Engineer: The target is the potassium binding protein Kbp: MGLFNFVKEAGEKLWDAVHGSDDQSKKLQEHINKLGLPGAENVNVKVEDGKAVVTGEGLSQELKEKILIAAGNVAGITAVDDQIKTTQSEPEARFYQVKKGDTLSAISKEMYGDANQYNKIFEANKPMLTSVDKIYPGQTLRIPQ

The starting antibody Fv, numbered sequentially along each chain, is: VH: QVQLQESGPGLVKPSETLSLTCTVSGFSISDYNWHWVRQAPGKGLEWLGVIDYIGIPYYNTPFTSRLTISVDTSKNQFSLKLSSVTAADTAVYYCARLEDMTFDHWGQGTLVTVSS VL: EIVLTQSPDFQSVTPKEKVTITCRASQSVNSFLHWYQQKPDQSPKLLIKHASELASGIPSRFSGSGSGTDFTLTINSLEAEDAATYYCQQSLGYPFTFGQGTKLEIK

Here is the predicted structure of the unmutated complex.
Amino acid sequence: MGLFNFVKEAGEKLWDAVHGSDDQSKKLQEHINKLGLPGAENVNVKVEDGKAVVTGEGLSQELKEKILIAAGNVAGITAVDDQIKTTQSEPEARFYQVKKGDTLSAISKEMYGDANQYNKIFEANKPMLTSVDKIYPGQTLRIPQ
Amino acid sequence: QVQLQESGPGLVKPSETLSLTCTVSGFSISDYNWHWVRQAPGKGLEWLGVIDYIGIPYYNTPFTSRLTISVDTSKNQFSLKLSSVTAADTAVYYCARLEDMTFDHWGQGTLVTVSS
Amino acid sequence: EIVLTQSPDFQSVTPKEKVTITCRASQSVNSFLHWYQQKPDQSPKLLIKHASELASGIPSRFSGSGSGTDFTLTINSLEAEDAATYYCQQSLGYPFTFGQGTKLEIK
Repeated sequence: MGLFNFVKEAGEKLWDAVHGSDDQSKKLQEHINKLGLPGAENVNVKVEDGKAVVTGEGLSQELKEKILIAAGNVAGITAVDDQIKTTQSEPEARFYQVKKGDTLSAISKEMYGDANQYNKIFEANKPMLTSVDKIYPGQTLRIPQ
Repeated sequence: QVQLQESGPGLVKPSETLSLTCTVSGFSISDYNWHWVRQAPGKGLEWLGVIDYIGIPYYNTPFTSRLTISVDTSKNQFSLKLSSVTAADTAVYYCARLEDMTFDHWGQGTLVTVSS
Repeated sequence: EIVLTQSPDFQSVTPKEKVTITCRASQSVNSFLHWYQQKPDQSPKLLIKHASELASGIPSRFSGSGSGTDFTLTINSLEAEDAATYYCQQSLGYPFTFGQGTKLEIK
């Protein structure tokens, strides 16, 4: 639980600066819903001043973490306030902010000491990641144990 | 079917800028990372750099001051500009697609000669 | 920068013989080592990906092995059309690098 920081300039472009908080909240909610994550139907998101507040109950730790990074990897979002209640005690993933020049294999080598674990990172970030080659600087990735 | 085609002038004068374009057909350029590789006559392959699917480039160290890679999504093209060229920049220039961390598709290559 | 060193630089081989080409990396690239074939006046063609996986449409006489720093490309029962220059390439991280090449001739 808590506040997670994200790179404001990085991520999906869902709105421009002229959209108000209600429109931003609606577009972010649509973005989360489009991911098609089973069990995320009752997650609510609200945006104010670049902060996304995410509420929900009955989620697994993995589903919660995917929703948090999906909301935070949106251009204009600098923080995500995690107000999701989970149903079971599960290990938390680490989070990694992608740097210029990174590949998933280089990240895997840094985080696990083994570049061959890059598919584990890819699977942990589906469906937001669509290819092992498609990451960008400033993106936050979920690094499972 | 993905196809890559390099185009641009085959002759460039020393100190000028070498400019090439790779035209991509069969897929959206926004779906992949796109690379430039060159090969001097009788020499091996040299990686120049990449432009990623969102338009952020990364250049090989010897070229960071001279190389610009850019994308034009409306034309489904990406481009290379290499400034202040010398005879050492004479090479066949290839564009290539990265898929699963490998170069699975290459253009036919275009020879660029740097000469007065 | 990760330097890839191939051996030999050149090899002349009789048809139907087995050919072995090596690639040594200056630091571990785990399995992110790939092999390309380039025939005269042609673009490179992907042969082996991730050290040992045959690329689509590549004949089974080609195989790859190795992990970490030492890698091998093997051609079992060489054919005349295999006369080419062979390159290893690493994709562990940028900058990507190629080996210097191994030219293979038939005779």

Analyst: Every structure and every effect on binding here is a computed prediction, not a measurement.

Engineer: Is VH Y53E tolerated without loss of affinity?

Analyst: No, affinity is predicted to drop. VH Y53, in CDR-H2, rests against target K134 and I135. With glutamate there is no reliable pose, so I can only infer that a negative charge near that lysine cannot replace the ring's packing.

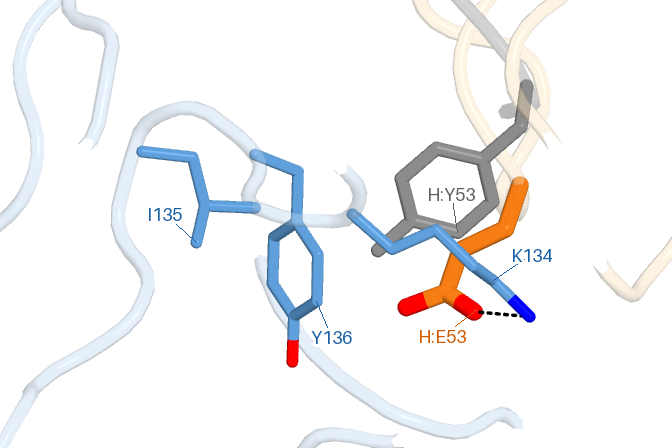
VH Y53E beside target K134, I135 and Y136, with the old side chain gray, the new one orange and the target's residues blue. Here and below, any dashes link polar atoms that lie close in one sampled model; the description keeps to bonds found in a majority of the models.

Engineer: Sort VH Y53D into one of three bins: stronger binder, weaker binder, or no change.

Analyst: Weaker binder, by prediction. Again the complex has no dependable pose. Aspartate is shorter still, and presumably also fails to cover target K134 and I135.

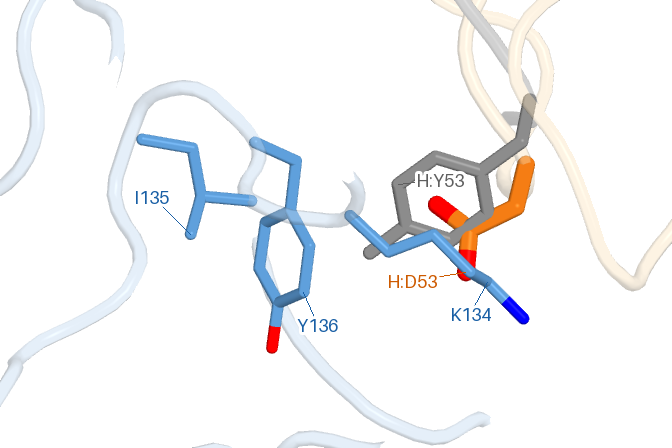
VH Y53D with target K134, I135 and Y136.

Engineer: With VH I56Y, is binding tightened or loosened?

Analyst: Seemingly neither, as modelled. This CDR-H2 isoleucine lies against target P137, and tyrosine reaches target Y136 as well. The extra contact brings no evident benefit, so isoleucine stays.

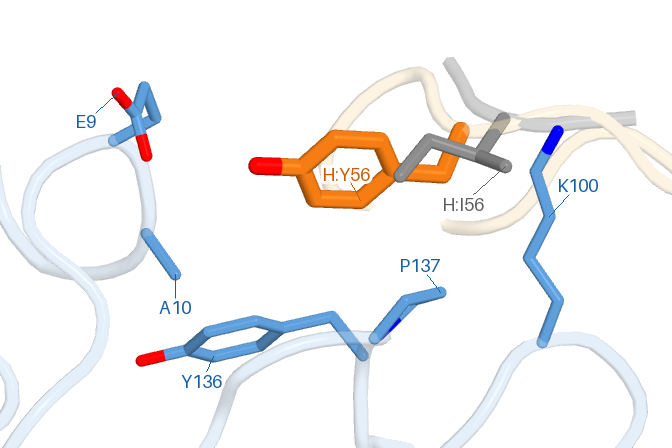
VH I56Y with target residues including Y136 and P137.

Engineer: Would the antibody bind better or worse after VH D31Q?

Analyst: Worse, the prediction says. VH D31, in CDR-H1, forms a salt bridge with target K134. Neutral glutamine cannot supply that charge pairing, which may be the cause, though the variant's placement is uncertain.

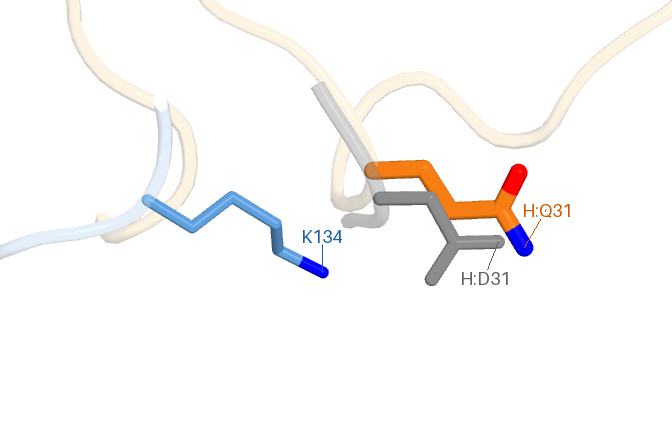
VH D31Q with target K134.

Engineer: Is the VH L98E variant a stronger binder?

Analyst: No, it's expected to be weaker. VH L98, in CDR-H3, sits against target D133. No trustworthy pose emerges for glutamate, but it would plausibly repel that aspartate. The starting design remains the parent sequence.

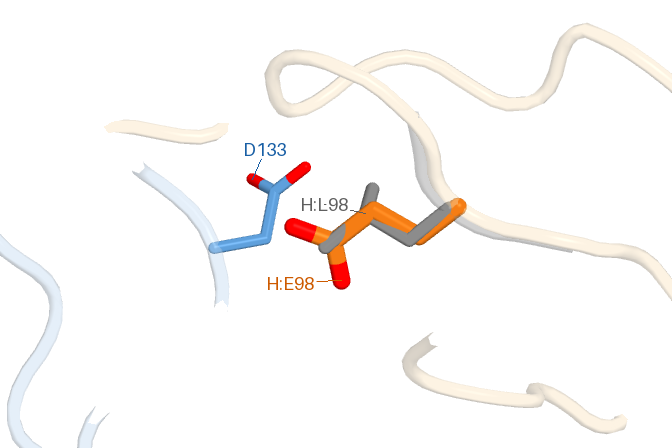
VH L98E laid onto the parent's pose, with target D133.

Engineer: Does VH D52N favour binding or disfavour it?

Analyst: It strongly favours predicted binding, and this variant becomes the parent sequence. The CDR-H2 aspartate only grazes target I135 and P137, and asparagine adds just a light touch on target Y136. With so little change in contact, the likely benefit is removing a charge beside a largely nonpolar patch.

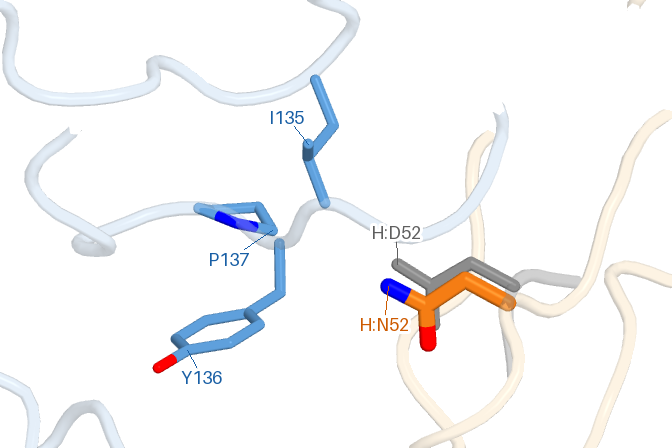
VH D52N with target I135, Y136 and P137.

Engineer: Can the new parent take VL G93H without losing affinity?

Analyst: No, computed affinity falls. The CDR-L3 glycine brushes target T103, and histidine brushes target A106 too. Elsewhere, VH E99 is no longer close to the like charge of target D133, which ought to help, so the contacts don't explain this result.

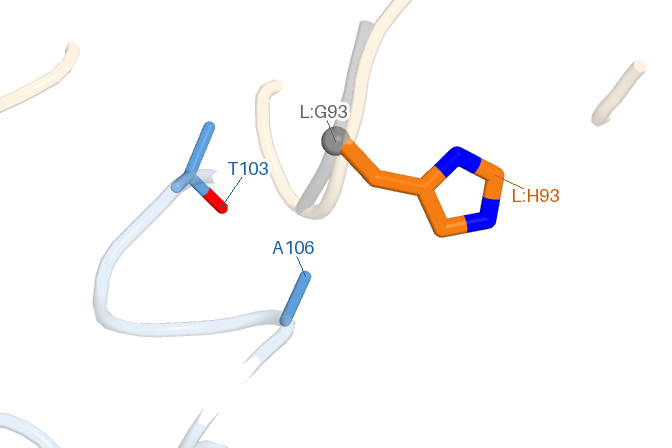
VL G93H with target T103 and A106.

Engineer: Which bin does VH Y53N belong in: stronger, weaker or unchanged?

Analyst: Much weaker, as predicted. The ring that lay on target K134 and I135 is gone, and no convincing pose remains. Asparagine is neutral, which suggests that the trouble with the acids here goes beyond charge to lost packing.

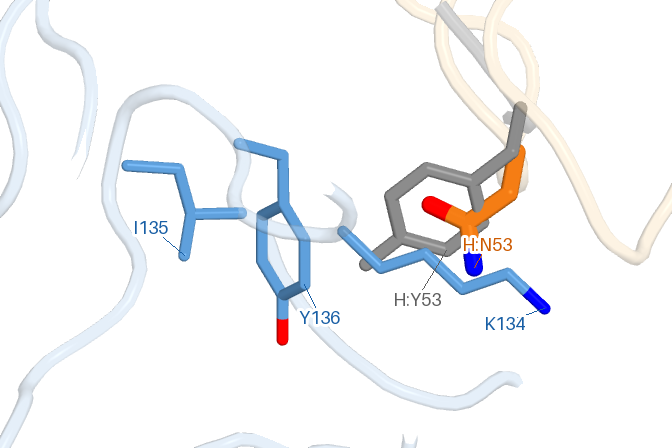
VH Y53N with target K134, I135 and Y136.

Engineer: Does VL F32Y tighten binding or loosen it?

Analyst: It loosens it greatly, by the look of the model. VL F32, in CDR-L1, contacts target S105, A115, N116 and Y118. Tyrosine keeps most of that packing and hydrogen bonds to target N116 and the A115 backbone. However, VL N30 and VL S31 lose their hydrogen bonds to target D114 and N116 respectively, and VH M101 comes off target S105. Accommodating the hydroxyl seems to cost more than it earns.

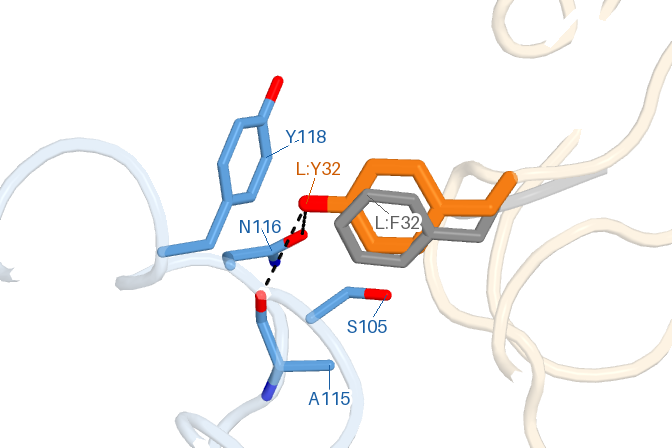
VL F32Y with target S105, A115, N116 and Y118.

Engineer: Would binding be better or worse after VL N30G?

Analyst: Far better in the prediction, so it joins VH D52N in the parent sequence. The CDR-L1 asparagine hydrogen bonds to target D114 and leans on A115, whereas glycine merely skims target A115 and N116. VL Y94 gains a backbone-to-backbone hydrogen bond with target G101 while giving up packing on target T103, and VL F32 no longer presses on target N116. Perhaps a smaller, more flexible residue lets the light chain settle better.

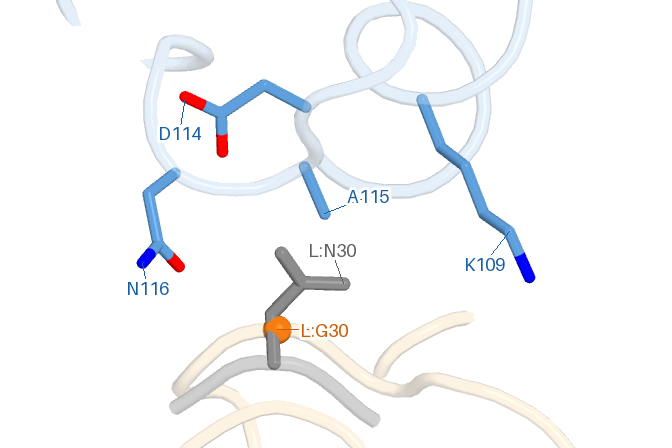
VL N30G with target K109, D114, A115 and N116.

Engineer: Is the VH Y53F variant a stronger binder?

Analyst: No, it's predicted to bind about as well, and tyrosine stays. In this parent, VH Y53 also hydrogen bonds to the backbone of target K134. Phenylalanine loses that bond but still covers target K134 and I135, so the ring appears to matter more than the hydroxyl.

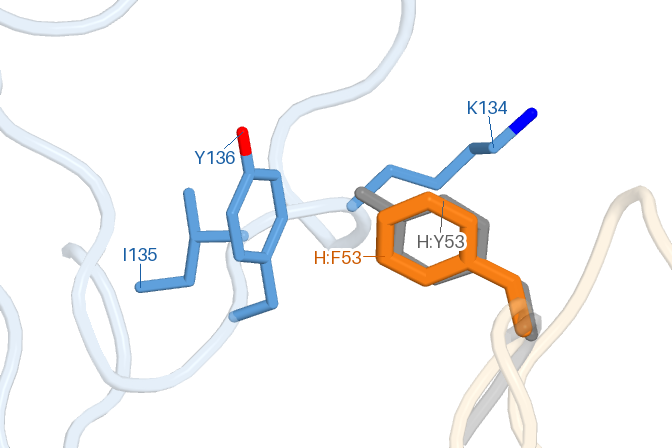
VH Y53F with target K134, I135 and Y136.

Engineer: Is binding favoured or disfavoured by VH Y58A?

Analyst: Heavily disfavoured, as computed. VH Y58, in CDR-H2, lies across target K100 and G101, while alanine makes no lasting contact. The backbone bond between VL Y94 and target G101 also disappears, suggesting that the large ring helps hold this target loop against both chains.

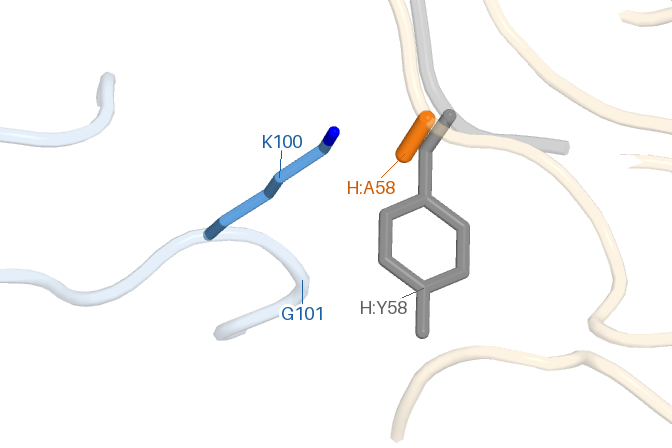
VH Y58A with target K100 and G101.

Engineer: Is VH N52E tolerated with affinity intact?

Analyst: No, predicted affinity falls sharply. Glutamate keeps faint contact with target I135 and P137 but not Y136. The hydrogen bonds from VH Y53 to target K134 and from VL Y94 to target G101 both vanish. Both acids fare much worse than asparagine here, which points to negative charge as the problem.

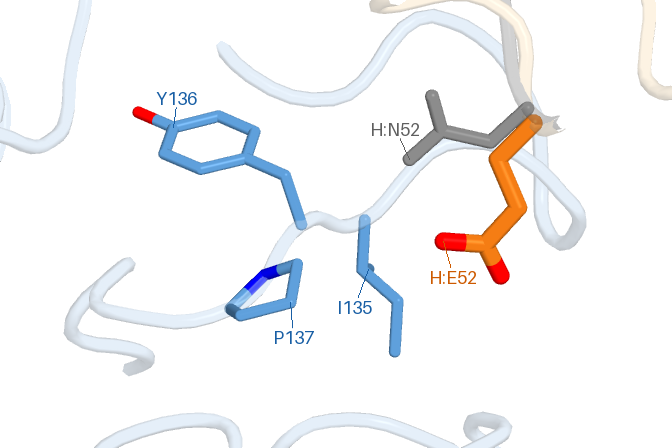
VH N52E with target I135, Y136 and P137.

Engineer: How would you sort VH N33Q: stronger, weaker or no change?

Analyst: A much weaker binder, by prediction. Either amide at this CDR-H1 position hydrogen bonds to the backbone of target D133. With glutamine, VH Y53 gains packing on target Y136 and loses its bond to target K134. Since VH Y53F does without that bond, its loss alone is a poor explanation. The longer side chain may shift the local fit.

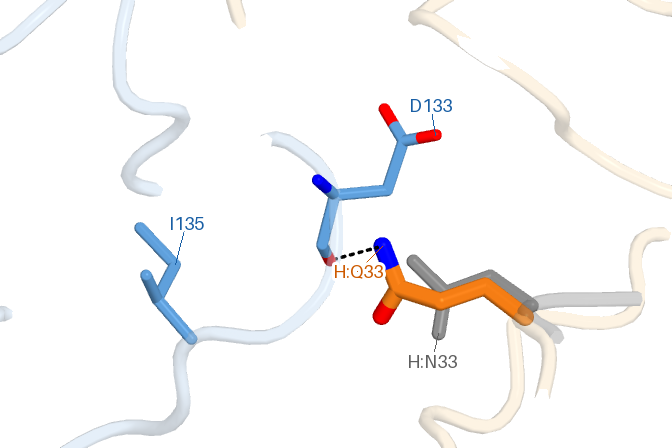
VH N33Q with target D133 and I135.

Engineer: With VL F32I, is binding tightened or loosened?

Analyst: Tightened, as modelled, and the mutation enters the parent sequence. Isoleucine keeps the packing on target S105 and Y118 but lets go of A115. VH M101 trades target L104 for V132, and VL S91 loses a backbone hydrogen bond to target S105. Taken with the tyrosine variant, this suggests the site suits a compact nonpolar side chain.

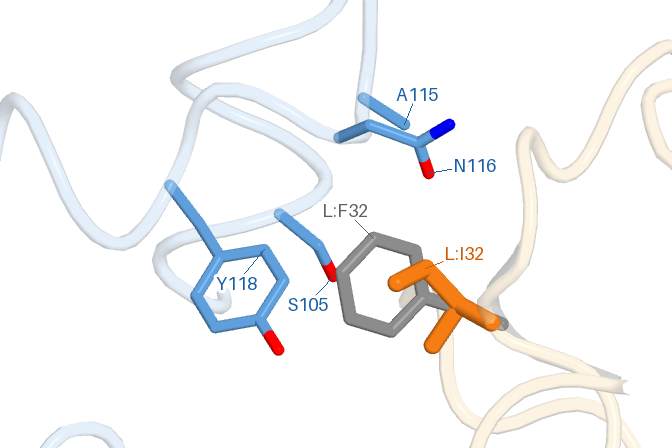
VL F32I with target S105, A115, N116 and Y118.

Engineer: Would it bind better or worse after VH M101I?

Analyst: Worse, according to the prediction. The CDR-H3 methionine nestles against target S105, Y118 and V132. Isoleucine retains the backbone hydrogen bond to target D133 but packs only against Y118, probably because its shorter, branched side chain lacks the reach. Methionine stays.

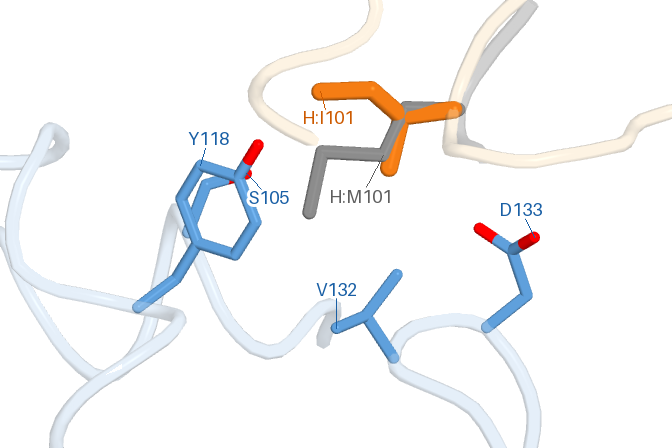
VH M101I with target S105, Y118, V132 and D133.

Engineer: Which variant ranks best overall?

Analyst: The one carrying VH D52N, VL N30G and VL F32I. It is predicted to bind far better than the starting design, with a confidently modelled interface. Its sequence is: VH: QVQLQESGPGLVKPSETLSLTCTVSGFSISDYNWHWVRQAPGKGLEWLGVINYIGIPYYNTPFTSRLTISVDTSKNQFSLKLSSVTAADTAVYYCARLEDMTFDHWGQGTLVTVSS VL: EIVLTQSPDFQSVTPKEKVTITCRASQSVGSILHWYQQKPDQSPKLLIKHASELASGIPSRFSGSGSGTDFTLTINSLEAEDAATYYCQQSLGYPFTFGQGTKLEIK

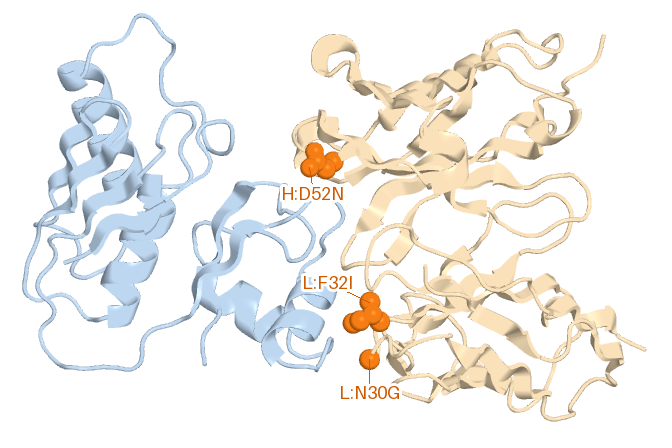
The whole final complex, with the target pale blue, the binder pale orange and the side chains that differ from the start as orange spheres.

Engineer: What does this target want from a binder?

Analyst: Along the target loop from V132 to P137, the predictions favour an aromatic ring at VH 53, neutral asparagine at VH 52, the shorter amide at VH 33 and leucine over glutamate at VH 98. They prefer long, flexible methionine at VH 101 and compact isoleucine at VL 32, both against target S105 and Y118. Tyrosine at VH 58 covers target K100 and G101, while VL L92 and VL Y94 supply backbone hydrogen bonds nearby. Glycine is favoured over the alternatives tried at VL 30 and VL 93. Aspartate beats glutamine at VH 31 in the starting design, though its salt bridge is not among the final contacts.

The predictions argue against acids at VH 52, 53 and 98, against removing the rings at VH 53 and 58, and against tyrosine at VL 32, where new hydrogen bonds come at the expense of neighbouring ones.